Scientist: Which surface does this nanobody cover on its target, the DUF1064 domain-containing protein from Eubacteriales?

The target sequence is: MPESEKRYYRDVILPKVACGLVVKVQEQIVFELLPEKAYCGLKLPKARYKPDFVLTYEDGTVEIVEVKSRFTRRMQRDYIYRRRLFIDLVAEPRGWKFTEWYADKED

The starting nanobody is: QVQLQESGGGLVQAGGSLRVSCAASGRSISSLIMAWFRQAPGKEREFLAAMLFGGRIAYGDSVRGRFTISRDYAKNSVDLQLDGLRPEDTAVYYCAATEIWKYSGVYYYDYYWGQGTQVTVSS

Predicted structure:
Amino acid sequence: MPESEKRYYRDVILPKVACGLVVKVQEQIVFELLPEKAYCGLKLPKARYKPDFVLTYEDGTVEIVEVKSRFTRRMQRDYIYRRRLFIDLVAEPRGWKFTEWYADKED
Amino acid sequence: QVQLQESGGGLVQAGGSLRVSCAASGRSISSLIMAWFRQAPGKEREFLAAMLFGGRIAYGDSVRGRFTISRDYAKNSVDLQLDGLRPEDTAVYYCAATEIWKYSGVYYYDYYWGQGTQVTVSS
Repeated sequence: MPESEKRYYRDVILPKVACGLVVKVQEQIVFELLPEKAYCGLKLPKARYKPDFVLTYEDGTVEIVEVKSRFTRRMQRDYIYRRRLFIDLVAEPRGWKFTEWYADKED
Repeated sequence: QVQLQESGGGLVQAGGSLRVSCAASGRSISSLIMAWFRQAPGKEREFLAAMLFGGRIAYGDSVRGRFTISRDYAKNSVDLQLDGLRPEDTAVYYCAATEIWKYSGVYYYDYYWGQGTQVTVSS
């Protein structure tokens, strides 16, 4: 786990756990966005998205969290497309929140 | 298996101070999130303070500046110093511990509660 993700868990998530707001935290969860298929002789691989954290709140609210630096966000060319697909296909239909958290001290 | 025992409650005059203590057994407090809550009759349980890992502390908004959480590794205990007490602070004060488990990328939280200690503030 990168240092920025450790900081987010320690400084943001754990206080919410301690006061009872967050009741479940998942990492390494893979969402399948589009299945693999063939089209005109092309083999199209499945599209997947793996957020840094999935938080479940005591009221049932779900929040997807991406821990980013401004540098890493600019350098991850595929991220903006995976984010858009995930939001459109998974998060928005379910009313899930999506948060990008920028680590001040990363890099 | 974590057992929690609160002590130090009692009757105190408004403006006074009291220290409540929570002794843990079964696990070191170094591996637990230790927290204090209170509940007055007819009200919901209210978060007061937590001792997080690495000595980090979180306070509830209503008690910021008046209550101070501290820990004692030798006694395996966490204390809450209650200063500037008012009649509306009258409640049962509960110690809680959170044990964290991680399995297959999921964090699980087991909660343990003490029996509570009564704090009564007279006018």

Colleague: It covers a helical stretch from target Y9 to C19 and the neighbouring strand, V23 to E27. CDR1, CDR2 and framework F47 meet the helix, while CDR3 runs along the strand and reaches the helix too. Numbering is sequential along each chain, not by an antibody scheme. All structures and effects on binding here are computed, not measured.

Scientist: Would V106->I, in CDR3, be preferred over the starting design?

Colleague: No, neither is predicted to bind better, so the start remains the incumbent, our best design so far. Both side chains rest against target Q26, and the extra carbon finds no new partner. Binder R56 also loses a hydrogen bond to the backbone of target R10, at no evident cost.

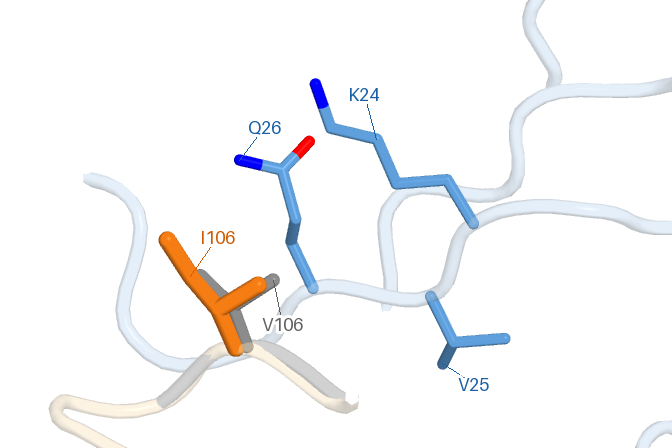
V106->I near target K24, V25 and Q26, with the old side chain gray, the new one orange and target residues blue. Throughout, dashed lines are the polar contacts of just the one model drawn; the text counts only contacts that most of the models share.

Scientist: What does L52->F/F53->W do in CDR2?

Colleague: It greatly impairs predicted binding. L52 and F53 lie against target P15 and L14 on the helix, and with both enlarged, no reliable pose emerges. Crowding is plausible, though the pair does not separate the two effects.

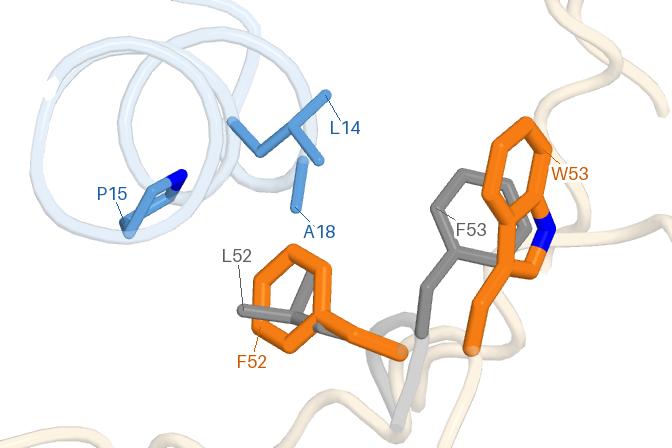
L52->F/F53->W near target L14, P15 and A18.

Scientist: With F53->W alone, is binding increased, decreased or unchanged?

Colleague: Decreased, in the prediction. Phenylalanine packs against target L14, whereas tryptophan only grazes L14 and Y9. Hydrogen bonds from binder R56 to target R10 and from binder Y109 to target Y9 also disappear. The larger ring probably seats poorly.

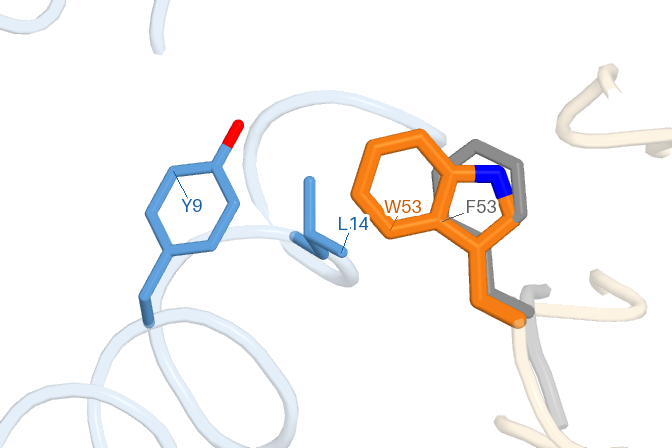
F53->W near target Y9 and L14.

Scientist: Would A35->M, in CDR1, beat the incumbent?

Colleague: No, it is predicted to bind far worse. The alanine just brushes target A18, and methionine leaves the complex without a dependable pose. There may be room only for a small side chain.

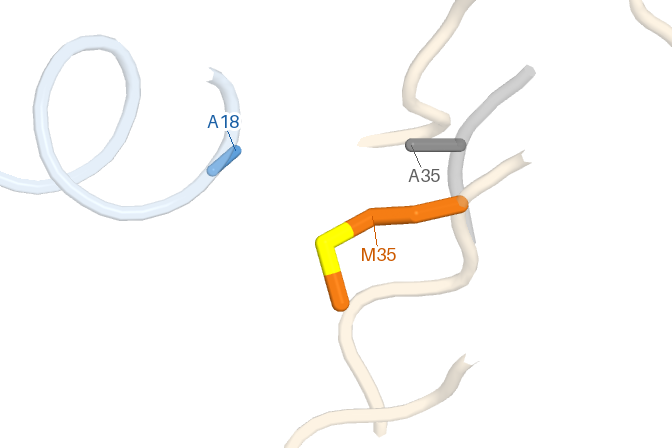
A35->M near target A18.

Scientist: How does L52->K in CDR2 affect binding?

Colleague: Predicted binding falls sharply. Leucine gives target P15 a nonpolar partner, while the lysine variant has no convincing placement. Burying a charge against proline would be costly, which may explain it.

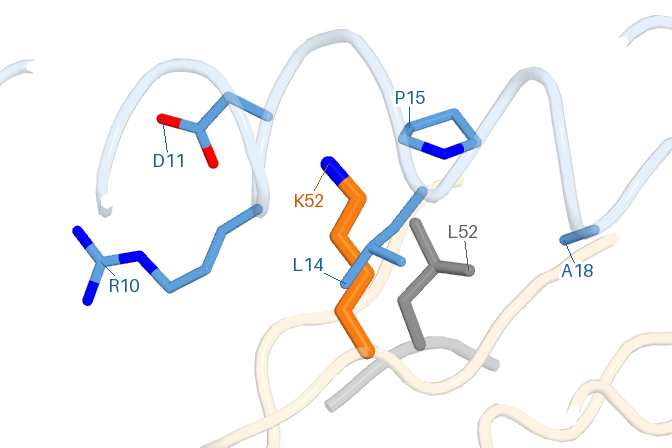
L52->K near target D11, L14 and P15.

Scientist: How would you classify G105->N, in CDR3?

Colleague: As an increase in predicted binding, making this variant the incumbent. Asparagine keeps glycine's backbone hydrogen bond to target E27 and adds packing against that residue. Binder K102 stops packing there but retains its salt bridge. A small polar side chain seems to suit this end of the strand.

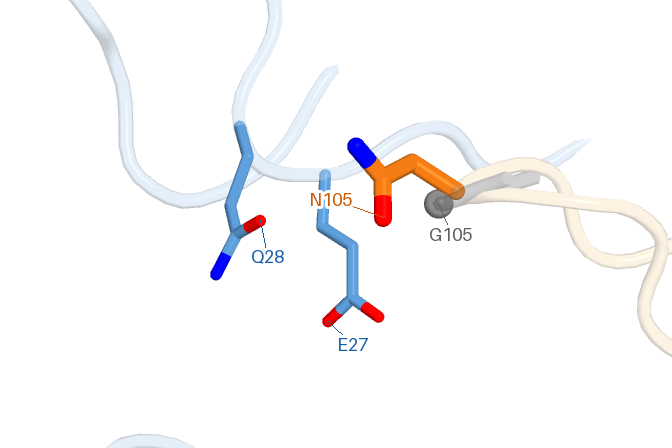
G105->N near target E27 and Q28.

Scientist: With N105 in place, would F53->W be preferred?

Colleague: No, the incumbent is predicted to bind better. The phenylalanine's packing on target L14 is lost, and tryptophan makes no lasting target contact. Again, a larger ring does not buy more contact.

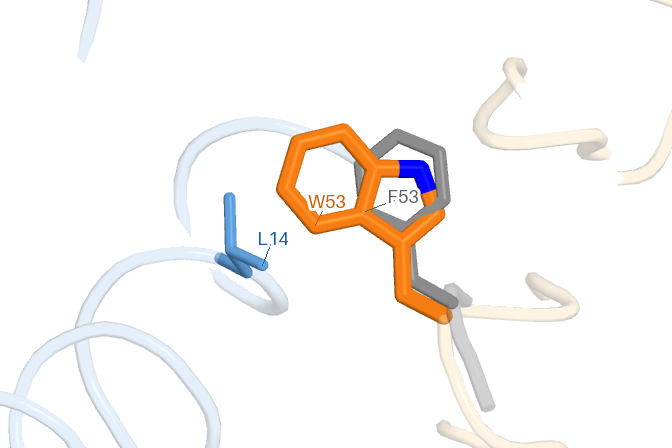
F53->W near target L14.

Scientist: What does L52->A/R56->F do in CDR2?

Colleague: It severely weakens predicted binding, and no trustworthy pose remains. Alanine shortens the side chain covering target P15, and phenylalanine cannot replace arginine's salt bridge to target D11. Either loss could be responsible.

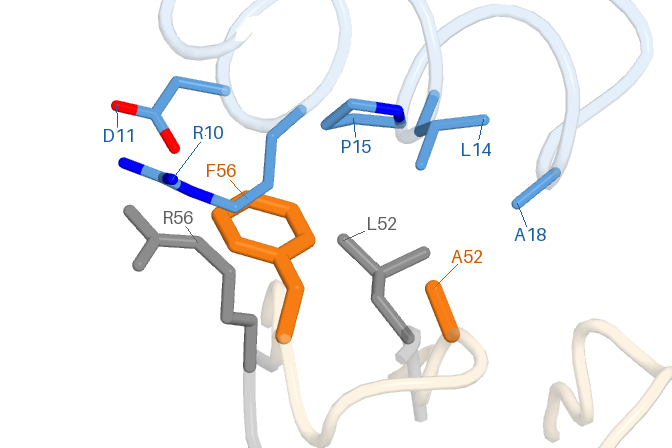
L52->A/R56->F near target D11 and P15.

Scientist: Does K102->S/Y107->M in CDR3 raise binding, lower it or leave it alone?

Colleague: It lowers predicted binding greatly, leaving the pose uncertain. In the incumbent, K102 forms a salt bridge with target E27, while Y107 packs on target Y9, V25 and E27 and pairs its backbone with V25. The charge and the ring go together, so neither takes the blame alone.

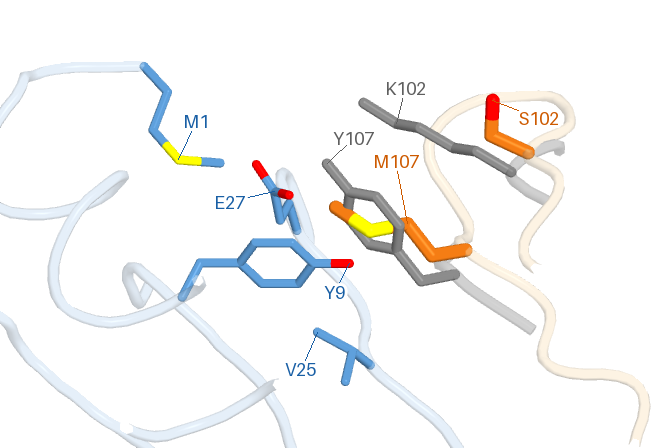
K102->S/Y107->M near target Y9, V25 and E27.

Scientist: Would T98->A, at the base of CDR3, be favored?

Colleague: No, its predicted binding is far worse. Both residues only skim target V17, so the contacts do not explain the drop. Perhaps threonine's branched side chain supports the loop.

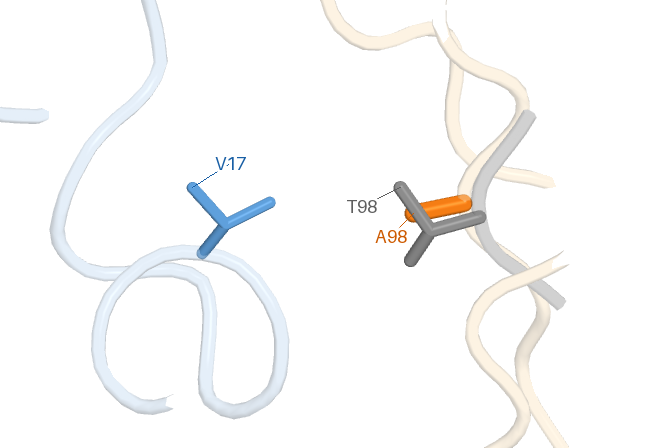
T98->A near target V17.

Scientist: What is the effect of T98->W/Y109->H, both in CDR3?

Colleague: A large loss of predicted binding. Y109 normally hydrogen-bonds to target Y9 and packs on V17, V23, K24 and V25. Here the nanobody sits differently, with histidine grazing target W101 and the new tryptophan against target P15, K16 and C19. Those contacts belong to another pose, so they are no gain at the original site.

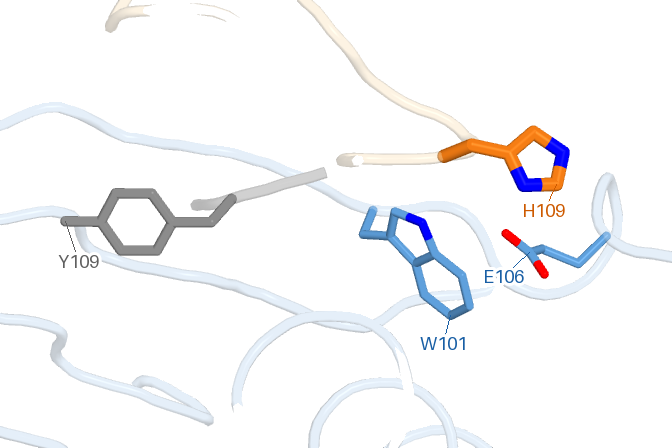
Y109->H near target W101 and E106, with the old binder laid onto the new pose.

Scientist: Which way does Y108->T, in CDR3, move binding?

Colleague: Upward in the prediction, and the variant becomes the incumbent. Tyrosine only brushes target K24, and threonine lightly touches V23 and K24, which hardly explains the gain. Threonine favors extended backbones, so it may help CDR3 lie along the target strand.

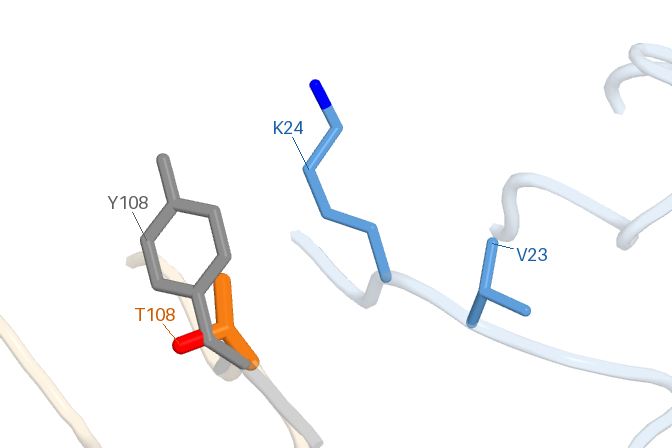
Y108->T near target V23 and K24.

Scientist: Would Y111->F, later in CDR3, be preferred?

Colleague: No, the two are predicted to bind about equally, and the incumbent stays. Tyrosine hydrogen-bonds to the backbone of target V17, while phenylalanine, lacking the hydroxyl, merely grazes V17. That bond appears dispensable.

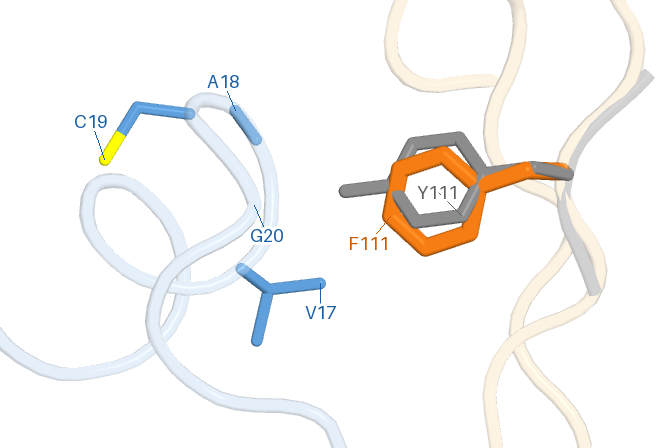
Y111->F near target V17, A18 and C19.

Scientist: What does Y107->F do, in the same loop?

Colleague: It badly impairs predicted binding. Tyrosine's packing on target Y9, V25 and E27 gives way to an uncertain pose, although only the hydroxyl is removed. Y107 hydrogen-bonds to E27 in the starting design, suggesting a polar role, but that bond is not evident in the incumbent, so the explanation is tentative.

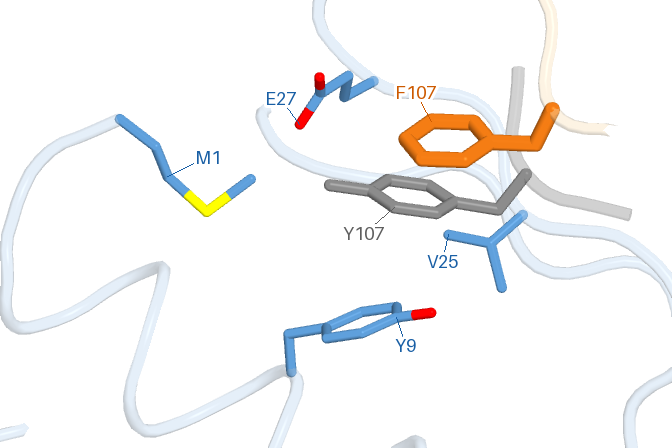
Y107->F near target Y9, V25 and E27, with the variant laid onto the earlier design's pose.

Scientist: How would you classify Y109->V in CDR3?

Colleague: As a large decrease in predicted binding. Valine keeps contact with target V17 but loses the hydrogen bond to Y9 and the packing on V23, K24 and V25. Binder V106 also lets go of target K24. Valine seems too short to span helix and strand.

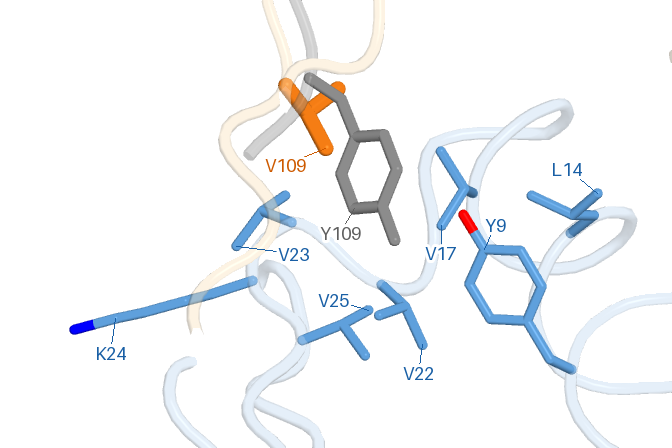
Y109->V near target Y9, V17, V23 and V25.

Scientist: Would Y109->L be preferred over the incumbent?

Colleague: No, it is predicted to bind worse, though the drop is smaller than with valine. Leucine reaches target V17 and V23 but misses Y9, K24 and V25. Binder Y107 gains a hydrogen bond to target E27, but binder V106 loses its packing and Y111 its hydrogen bond. Nonpolar bulk apparently replaces only part of what tyrosine does.

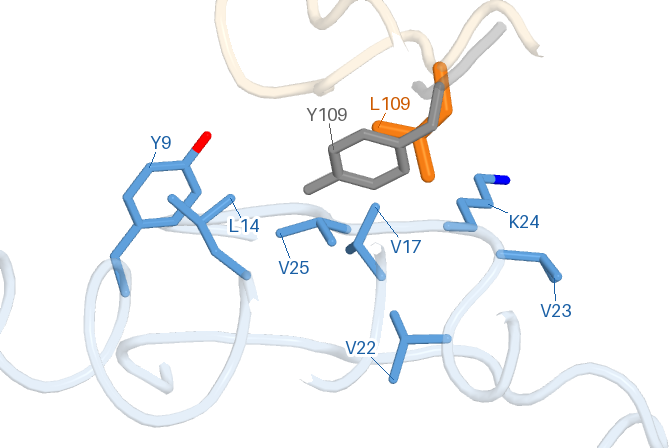
Y109->L near target Y9, V17, V23 and V25.

Scientist: What does F53->L/N105->P do, across CDR2 and CDR3?

Colleague: It sharply reduces predicted binding, with no credible pose. Leucine removes the ring lying on target L14. Proline has no backbone NH and no side-chain amide, so it could disrupt the hydrogen bonds N105 makes with target E27. Their separate costs are unknown.

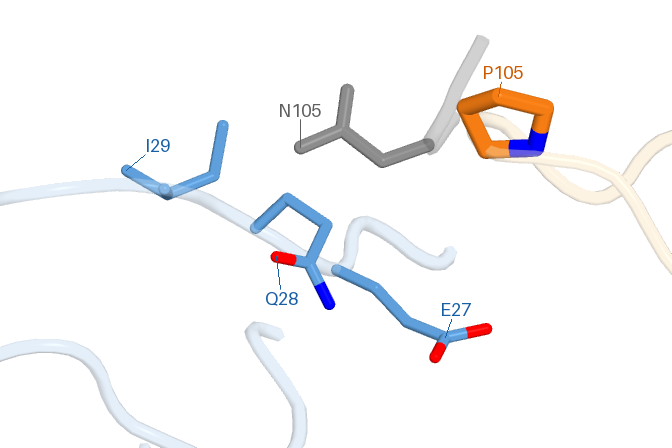
N105->P near target E27, Q28 and I29.

Scientist: With F53->Y/Y111->H, in CDR2 and CDR3, is binding up, down or level?

Colleague: About level in the prediction, so the incumbent stays. Tyrosine touches target L14 more lightly than phenylalanine does, and histidine brushes target V17 without the former backbone hydrogen bond. Both positions seem to tolerate these single rings, at least together.

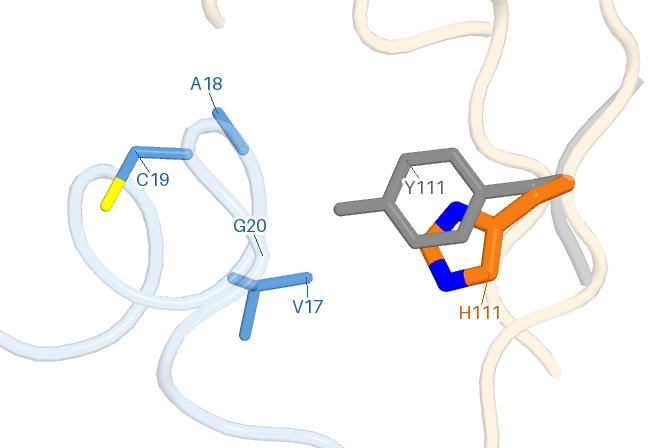
Y111->H near target V17, A18 and C19.

Scientist: Would S31->E/T98->V, in CDR1 and CDR3, be favored?

Colleague: Yes, it is predicted to bind better and becomes the incumbent. Neither serine nor glutamate at 31 holds a target contact, and valine skims target V17 just as threonine does, so the contacts leave the gain unexplained. Valine keeps the branched shape that alanine lacks, but neither swap can be credited alone.

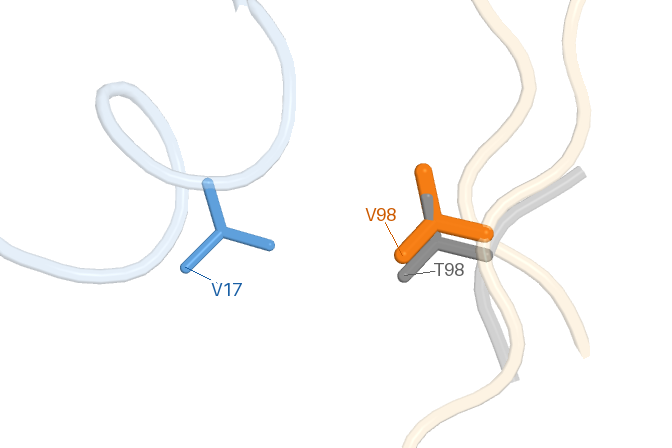
T98->V near target V17.

Scientist: Which design is best overall?

Colleague: That one, carrying S31->E, T98->V, G105->N and Y108->T. It is predicted to bind far better than the start, with a confidently modelled interface.

Its sequence is: QVQLQESGGGLVQAGGSLRVSCAASGRSISELIMAWFRQAPGKEREFLAAMLFGGRIAYGDSVRGRFTISRDYAKNSVDLQLDGLRPEDTAVYYCAAVEIWKYSNVYTYDYYWGQGTQVTVSS

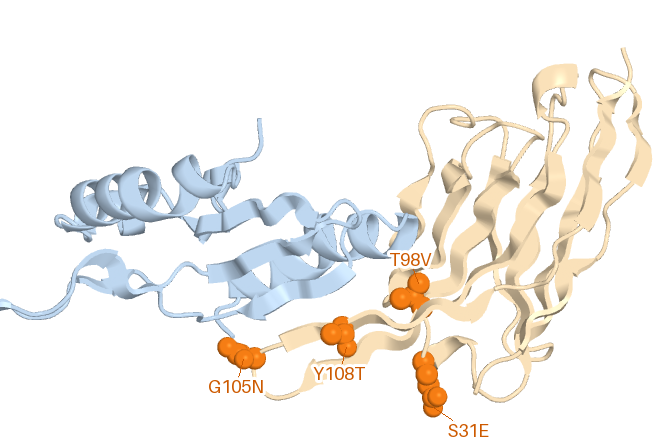
The final complex, with the target pale blue, the binder pale orange and side chains that differ from the start as orange spheres.

Scientist: So what does this target want from a binder?

Colleague: Along the target strand, the predictions favor a CDR3 that pairs its backbone with V25 and E27, with tyrosines at binder positions 107 and 109 reaching across to target Y9. They favor asparagine at 105 and modest, branched side chains at 108 and, less certainly, 98. Positions 106 and 111 accept similar residues.

On the helix, the favored design puts nonpolar I33, F37, F47, L52 and F53 against target L14, P15, A18 and C19. Binder R56 and K102 supply positive charges for target D11 and E27, though neither is tested alone. The predictions argue against methionine at binder position 35, lysine at 52, tryptophan at 53, alanine at 98, and giving up the tyrosine at either 107 or 109.